# Substitutions in a nanobody against a tail tube GTA-gp10-like protein

The starting design is a 117-residue nanobody (VHH) modelled against a largely helical surface of an Azospirillum tail tube GTA-gp10-like protein. All structures and binding effects here are computed, and experiments might show otherwise.

Target sequence: MSNANPHRGEVALVLGGTSVALRPSYEAIVEWEERLGRGTTEILMRLGASAFRVAELAAIVGAAARAGGATMTDADAGRLIVADGQVEVIPVVAKLLKHALTGGKDPEPGEAGAAVTGESPSAA

Starting design: QVQLQESGGGLVEAGGSLRLSCLGSGLISSLFLQGWFRQAPGKEREFVASILIYTDSPNYADSVKGRFTISRDNAKNTVYLQMSSLKPEDTAVYYCAGVTWKSLFVWGQGTQVTVSS

Backbone model:
């Protein structure tokens, strides 16, 4: 259902001059993890290392775009990514993958540090 | 700003062990994901391991599973890579990396690990 806060977790990507909603739904995550053969944390780290192929970007964007309501194929996404340039796409995909890992959470830095302390032994 | 600094590299014989450390400084609360990459001469950077800071959930490349362990000491702002059963093909410069909540990537300067046969 188009039920939840429609922008929680979604990121917008301009492809070929058109804004496309990318949704990190369960179905999208399963699809891109299967296509890439890796978990989303590894995929995100590899994106930062420039250890990524355009076909992999296309698979992620295609899956997320379809989850967001587009009729875009992976091949369509790939052609547009090449035309627009990977440099512009990579930051948006990084944000999409972060949202997939955090459920769209984006804690405030100070509050996150205070509210989410691990059960690590205290040094003090 | 977040800065990452590796230490603990060196020369070790095959079958040996070594522990790398990645010290974080600055706005370290901005990190949600940290990990390790390595790069051998003439090769691309290769994913080694990652740890999701929120849950301490590790993930490993297939080539190091069962031999390497990533962990985090929150009190010391340090991520460790414990390497065991080292092989000559593990020889590389090892880089600590992190991803911030703003989806920015942070890299250390690297530490050399050399495994002699």
């Amino acid at each position: 259902m188009s039920n939840a806060n429609p922008h929680r977790g979604e990121v917008a990507l301009v492809l070929g001059g058109t804004s496309v909603a990318l949704r990190p739904s369960y179905e999208a995550i399963v699809e891109w993890e299967e296509r890439l053969g890796r978990g989303t944390t590894e995929i995100l780290m590899r994106l930062g290392a420039s250890a990524f192929r355009v076909a992999e970007l296309a698979a992620i964007v295609g899956a997320a775009a379809r989850a967001g309501g587009a009729t875009m194929t992976d091949a369509d996404a790939g052609r547009l990514i090449v035309a627009d340039g990977q440099v512009e796409v990579i930051p948006v995909v990084a944000k999409l993958l972060k949202h997939a890992l955090t459920g769209g959470k984006d804690p405030e830095p100070g509050e996150a540090g205070a509210a989410v302390t691990g059960e690590s032994p205290s040094a003090a | 700003q977040v800065q990452l600094q590796e230490s603990g590299g060196g020369l070790v014989e095959a079958g040996g062990s070594l522990r790398l450390s990645c010290l974080g400084s600055g706005l370290i609360s901005s990190l949600f994901l940290q990990g390790w990459f390595r790069q051998a001469p003439g090769k691309e950077r290769e994913f080694v391991a990652s740890i999701l800071i929120y849950t301490d959930s590790p993930n490993y490349a297939d080539s190091v599973k069962g031999r390497f362990t990533i962990s985090r000491d929150n009190a010391k702002n340090t991520v460790y890579l414990q390497m065991s059963s080292l092989k000559p093909e593990d020889t590389a410069v090892y880089y600590c990396a992190g991803v911030t909540w703003k989806s920015l990537f942070v890299w250390g300067q690297g530490t050399q690990v050399t495994v002699s046969s």

Numbering is sequential along each chain, with no antibody scheme applied. The binder's F32 and L33 (CDR1), F37 and F47 (framework), and V99 and F105 (CDR3) lie against the target's T41–A49 stretch. F32 and the CDR3 loop also reach target residues between A94 and P107. Substitutions always refer to the binder.

## Round 1: W101R/F105Q

In CDR3, W101 rests on target T102 and P107 and makes a backbone hydrogen bond to K98, while F105 covers target L44, L47, G48 and A94. If W101R/F105Q is introduced, predicted binding weakens sharply.

In a shifted pose, R101 forms salt bridges with target D106 and E108, but Q105 only meets G48 and hydrogen-bonds to the A49 backbone. The polar gains apparently cannot replace the lost nonpolar packing.

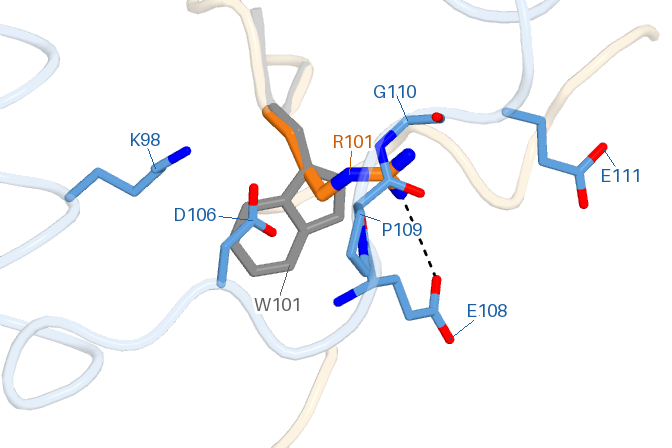
W101R near target K98, D106 and E108, with the old binder laid onto the new pose (old side chain gray, new orange, target residues blue). Each close-up shows one of several predicted models, with close polar atoms joined by dashes; the description keeps to bonds found in a majority of the models.

## Round 2: Y54W/N59A

In CDR2, Y54 touches target V116, and N59 grazes T41 and E42. As a variant of the starting design, Y54W/N59A is predicted to bind about equally well and is not kept.

The pose moves and W54 settles on target T102, probably trading one peripheral contact for another.

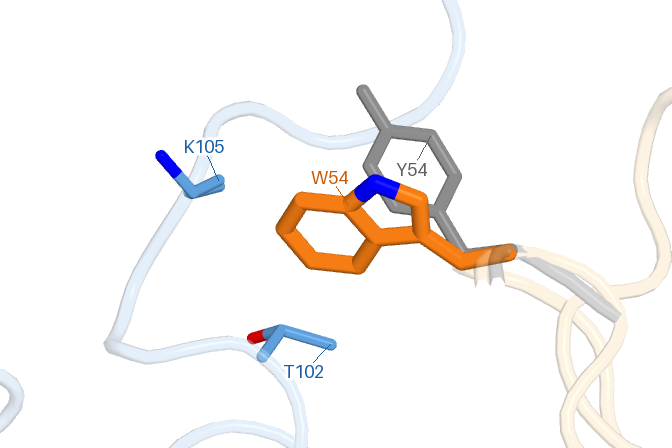
Y54W near target T102 and K105, with the old binder laid onto the new pose.

## Round 3: L33V/F105Y

L33 lies against target T41, L44 and M45, beside the patch under F105. The predicted outcome of L33V/F105Y is essentially no change, so the starting design stays.

The shorter V33 reaches only target M45. Y105 packs on L44, M45, L47 and G48 and hydrogen-bonds to the L44 backbone, which may offset that loss.

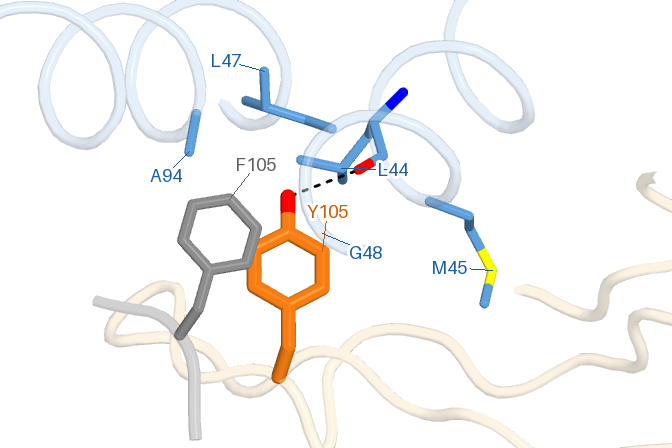
F105Y beside target L44, M45, L47, G48 and A94.

## Round 4: N59R/F105Q

N59 sits at the rim by target T41 and E42, and F105 on the nonpolar patch around L44. What N59R/F105Q does in the model is greatly reduce binding.

R59 only skims the target, Q105 retains just G48, and binder F37 and W107 slip off target A49. Glutamine at 105 is common to both large losses so far, suggesting that a polar amide suits this patch poorly.

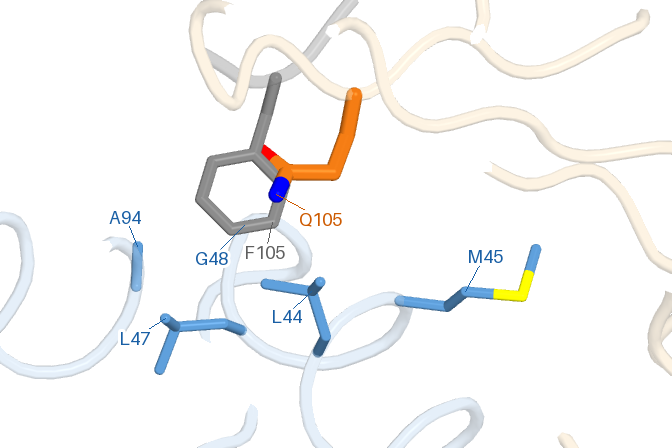
F105Q beside target L44, M45, L47, G48 and A94.

## Round 5: W101L/F105G

W101 and F105 lay their rings on target T102 and P107 and on the L44 patch, respectively. With W101L/F105G, binding is expected to weaken.

L101 keeps the backbone bond to target K98 and meets P107 and P109, but G105 has no side chain to cover the patch. Binder T100 and L104 gain contacts in the shifted pose, apparently too little to compensate.

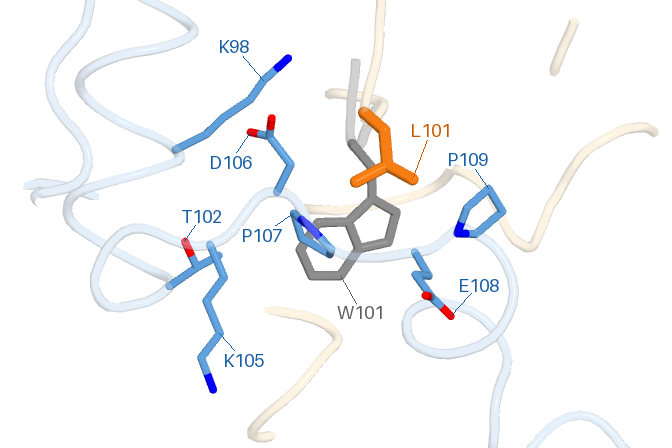
W101L near target K98, T102, P107 and P109.

## Round 6: Y54R/F105M

Y54 contacts V116 near the target's C-terminus, and F105 spans target L44, L47, G48 and A94. The Y54R/F105M variant is a stronger predicted binder and becomes the best design so far.

The pose adjusts, with R54 hydrogen-bonding to the target D106 backbone and forming a salt bridge with E111. M105, flexible but still nonpolar, lies on target M45, G48 and A49. Either substitution could supply the gain.

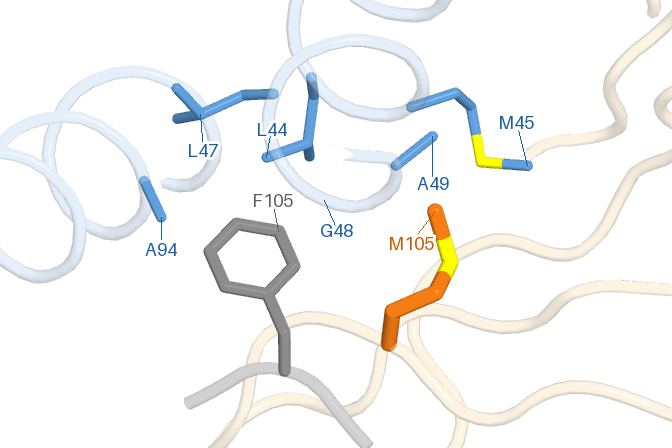
F105M beside target L44, M45, G48 and A49.

## Round 7: G35N/S50D

G35 in CDR1 lightly touches target M45, and S50 in CDR2 hydrogen-bonds to T41. The computed outcome of G35N/S50D is a large loss against the round 6 design.

The model cannot place this variant reliably. Asparagine may crowd target M45, or aspartate may be repelled by target E42.

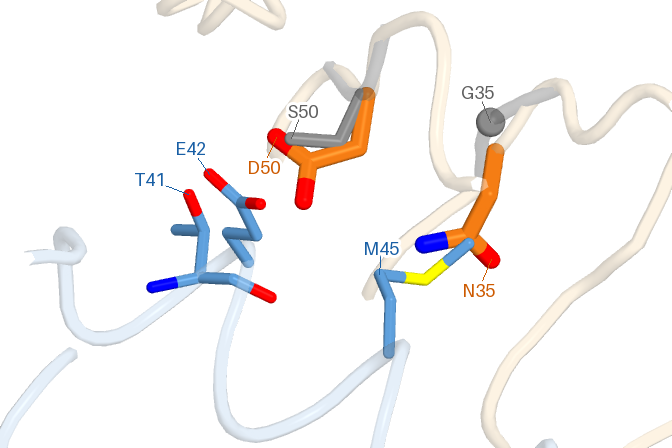
G35N/S50D near target T41, E42 and M45, with the variant laid onto the earlier design's pose.

## Round 8: F32I/R54S

F32 contacts target L44, K98, L101 and T102, while R54 engages D106 and E111. F32I/R54S boosts predicted binding and is carried forward as the best design so far.

In the shifted pose, I32 touches only target K98 and T102, and S54 has no lasting contact. These reduced contacts do not explain the gain, though they suggest the R54 salt bridge is dispensable.

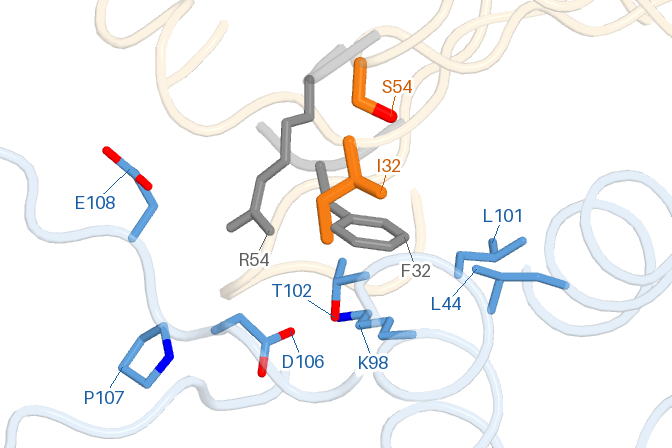
F32I/R54S near target L44, K98, L101, T102 and D106.

## Round 9: I32M/G35D

I32 rests on target K98 and T102, and G35 lies by M45. If I32M/G35D is introduced, predicted binding falls steeply.

No dependable pose emerges. A carboxylate beside the target's nonpolar M45 is a plausible cause, although M32 may contribute.

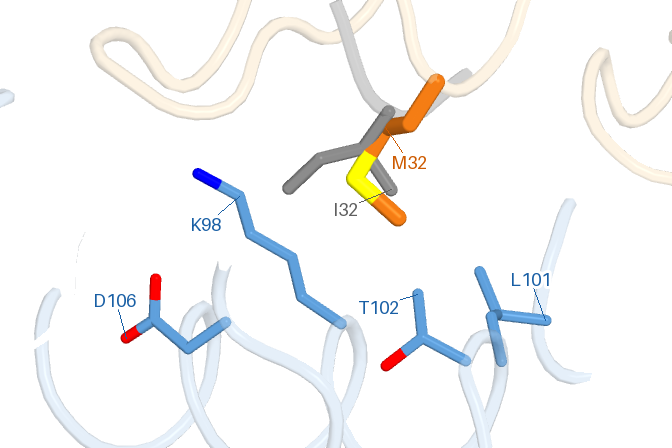
I32M near target K98, L101, T102 and D106.

## Round 10: S103D/L104M

In CDR3, S103 now makes a backbone hydrogen bond to target K98, and L104 sits on G48. As a variant of the round 8 design, S103D/L104M is predicted to be about as effective and is not adopted.

D103 preserves the bond, which needs no particular side chain. M104 extends to target L47 and A94 without evident benefit.

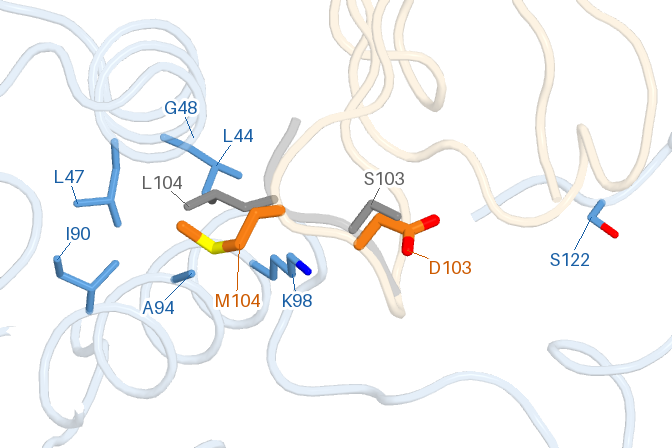
S103D/L104M near target L47, G48, A94 and K98.

## Round 11: W101H/S103W

W101 now lies along the target's D106–E108 loop, and S103 bonds to K98. The modelled outcome of W101H/S103W is a major loss.

H101 makes a backbone bond to target K98 but gives up the loop, while W103 reaches I90 and A94. The K98 bonds from binder positions 100 and 103 disappear, as does L104's contact with target G48, suggesting that CDR3 is displaced.

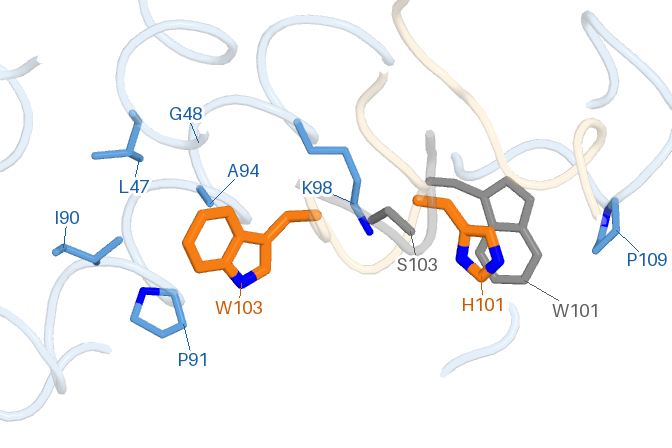
W101H/S103W near target I90, A94, K98 and P109.

## Round 12: S50G/K102R

S50 hydrogen-bonds to target T41, and K102 in CDR3 brushes target K98. S50G/K102R leaves predicted binding much as it was and is not retained.

G50 loses the hydrogen bond and R102 remains marginal. Binder L33 gains target L101 and binder N59 gains T41, perhaps making up the difference.

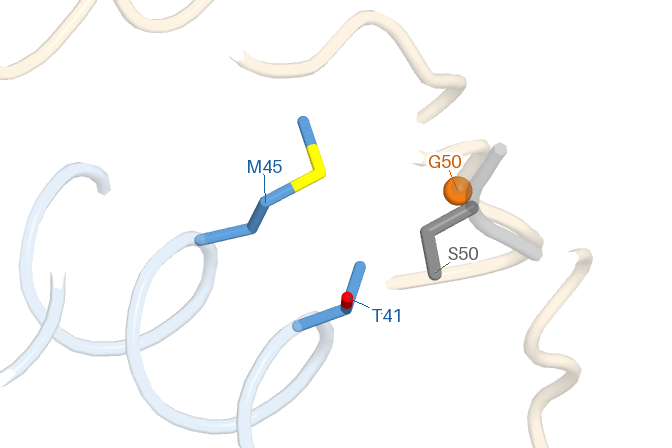
S50G near target T41 and M45.

## Round 13: G35P/A97I

G35 and A97, at the base of CDR3, both just reach target M45. With G35P/A97I, binding is predicted to weaken severely.

The complex has no convincing pose. Both substitutions add bulk near target M45, and proline may also distort the binder's strand.

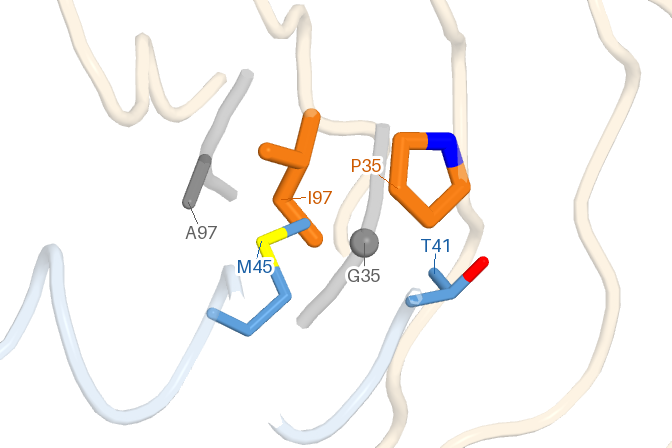
G35P/A97I near target T41 and M45.

## Round 14: G35I/A97L

The same two small residues bordering target M45 are replaced with branched nonpolar ones. The G35I/A97L variant is a far weaker predicted binder.

Again the model finds no reliable placement. Polar, charged and nonpolar replacements of G35 have all accompanied large losses, which points to limited room, though none is tested alone.

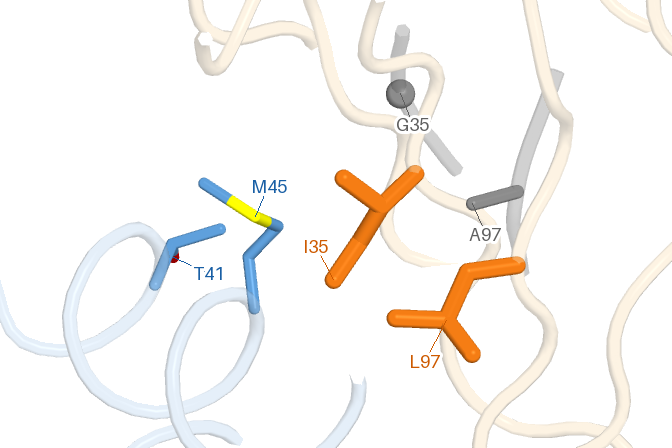
G35I/A97L near target T41 and M45.

## Round 15: N59L/L104W

N59 grazes target T41 and E42, and L104 rests on G48. The predicted outcome of N59L/L104W is a loss against the round 8 design.

L59 packs on target G39 and E42, and W104 spreads over L47, G48, I90 and A94. The added contacts do not account for the decline, though leucine may be a poor neighbor for the charged E42.

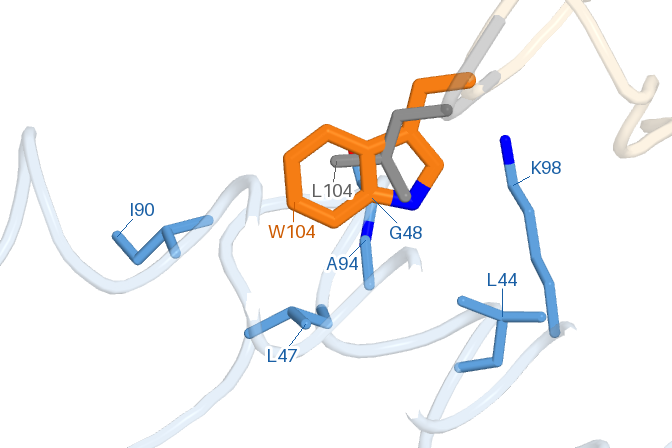
L104W near target L47, G48, I90 and A94.

## Final design and what the target favors

The best design overall comes from round 8 and carries F32I/Y54S/F105M. It is predicted to bind better than the start, with moderate confidence in its interface.

Final sequence: QVQLQESGGGLVEAGGSLRLSCLGSGLISSLILQGWFRQAPGKEREFVASILISTDSPNYADSVKGRFTISRDNAKNTVYLQMSSLKPEDTAVYYCAGVTWKSLMVWGQGTQVTVSS

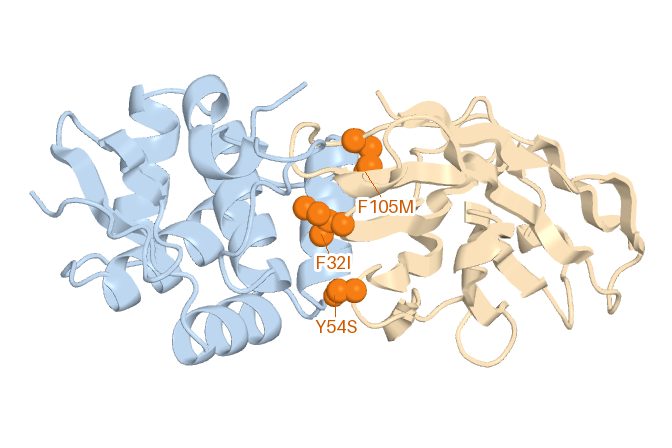
The final complex, with the target pale blue, the binder pale orange and side chains that differ from the start as orange spheres.

The predictions favor nonpolar coverage of the target's L44–A49 surface, supplied by binder L33, F37, V99, L104, M105 and W107. Position 105 accommodates methionine, phenylalanine or tyrosine, whereas variants with glutamine or glycine fare worse. Binder I32 and L52 cover target K98, L101 and T102, and binder T100 and S103 make backbone bonds to K98. Tryptophan appears preferable at binder position 101, against the target's D106–E108 loop. Position 54 seems permissive, and the S50 hydrogen bond seems optional.

The predictions disfavor enlarging binder G35 or A97 beside target M45, placing tryptophan at 103 or 104, and trading nonpolar packing for salt bridges. Because every substitution is tested in a pair, these position-specific preferences remain inferences.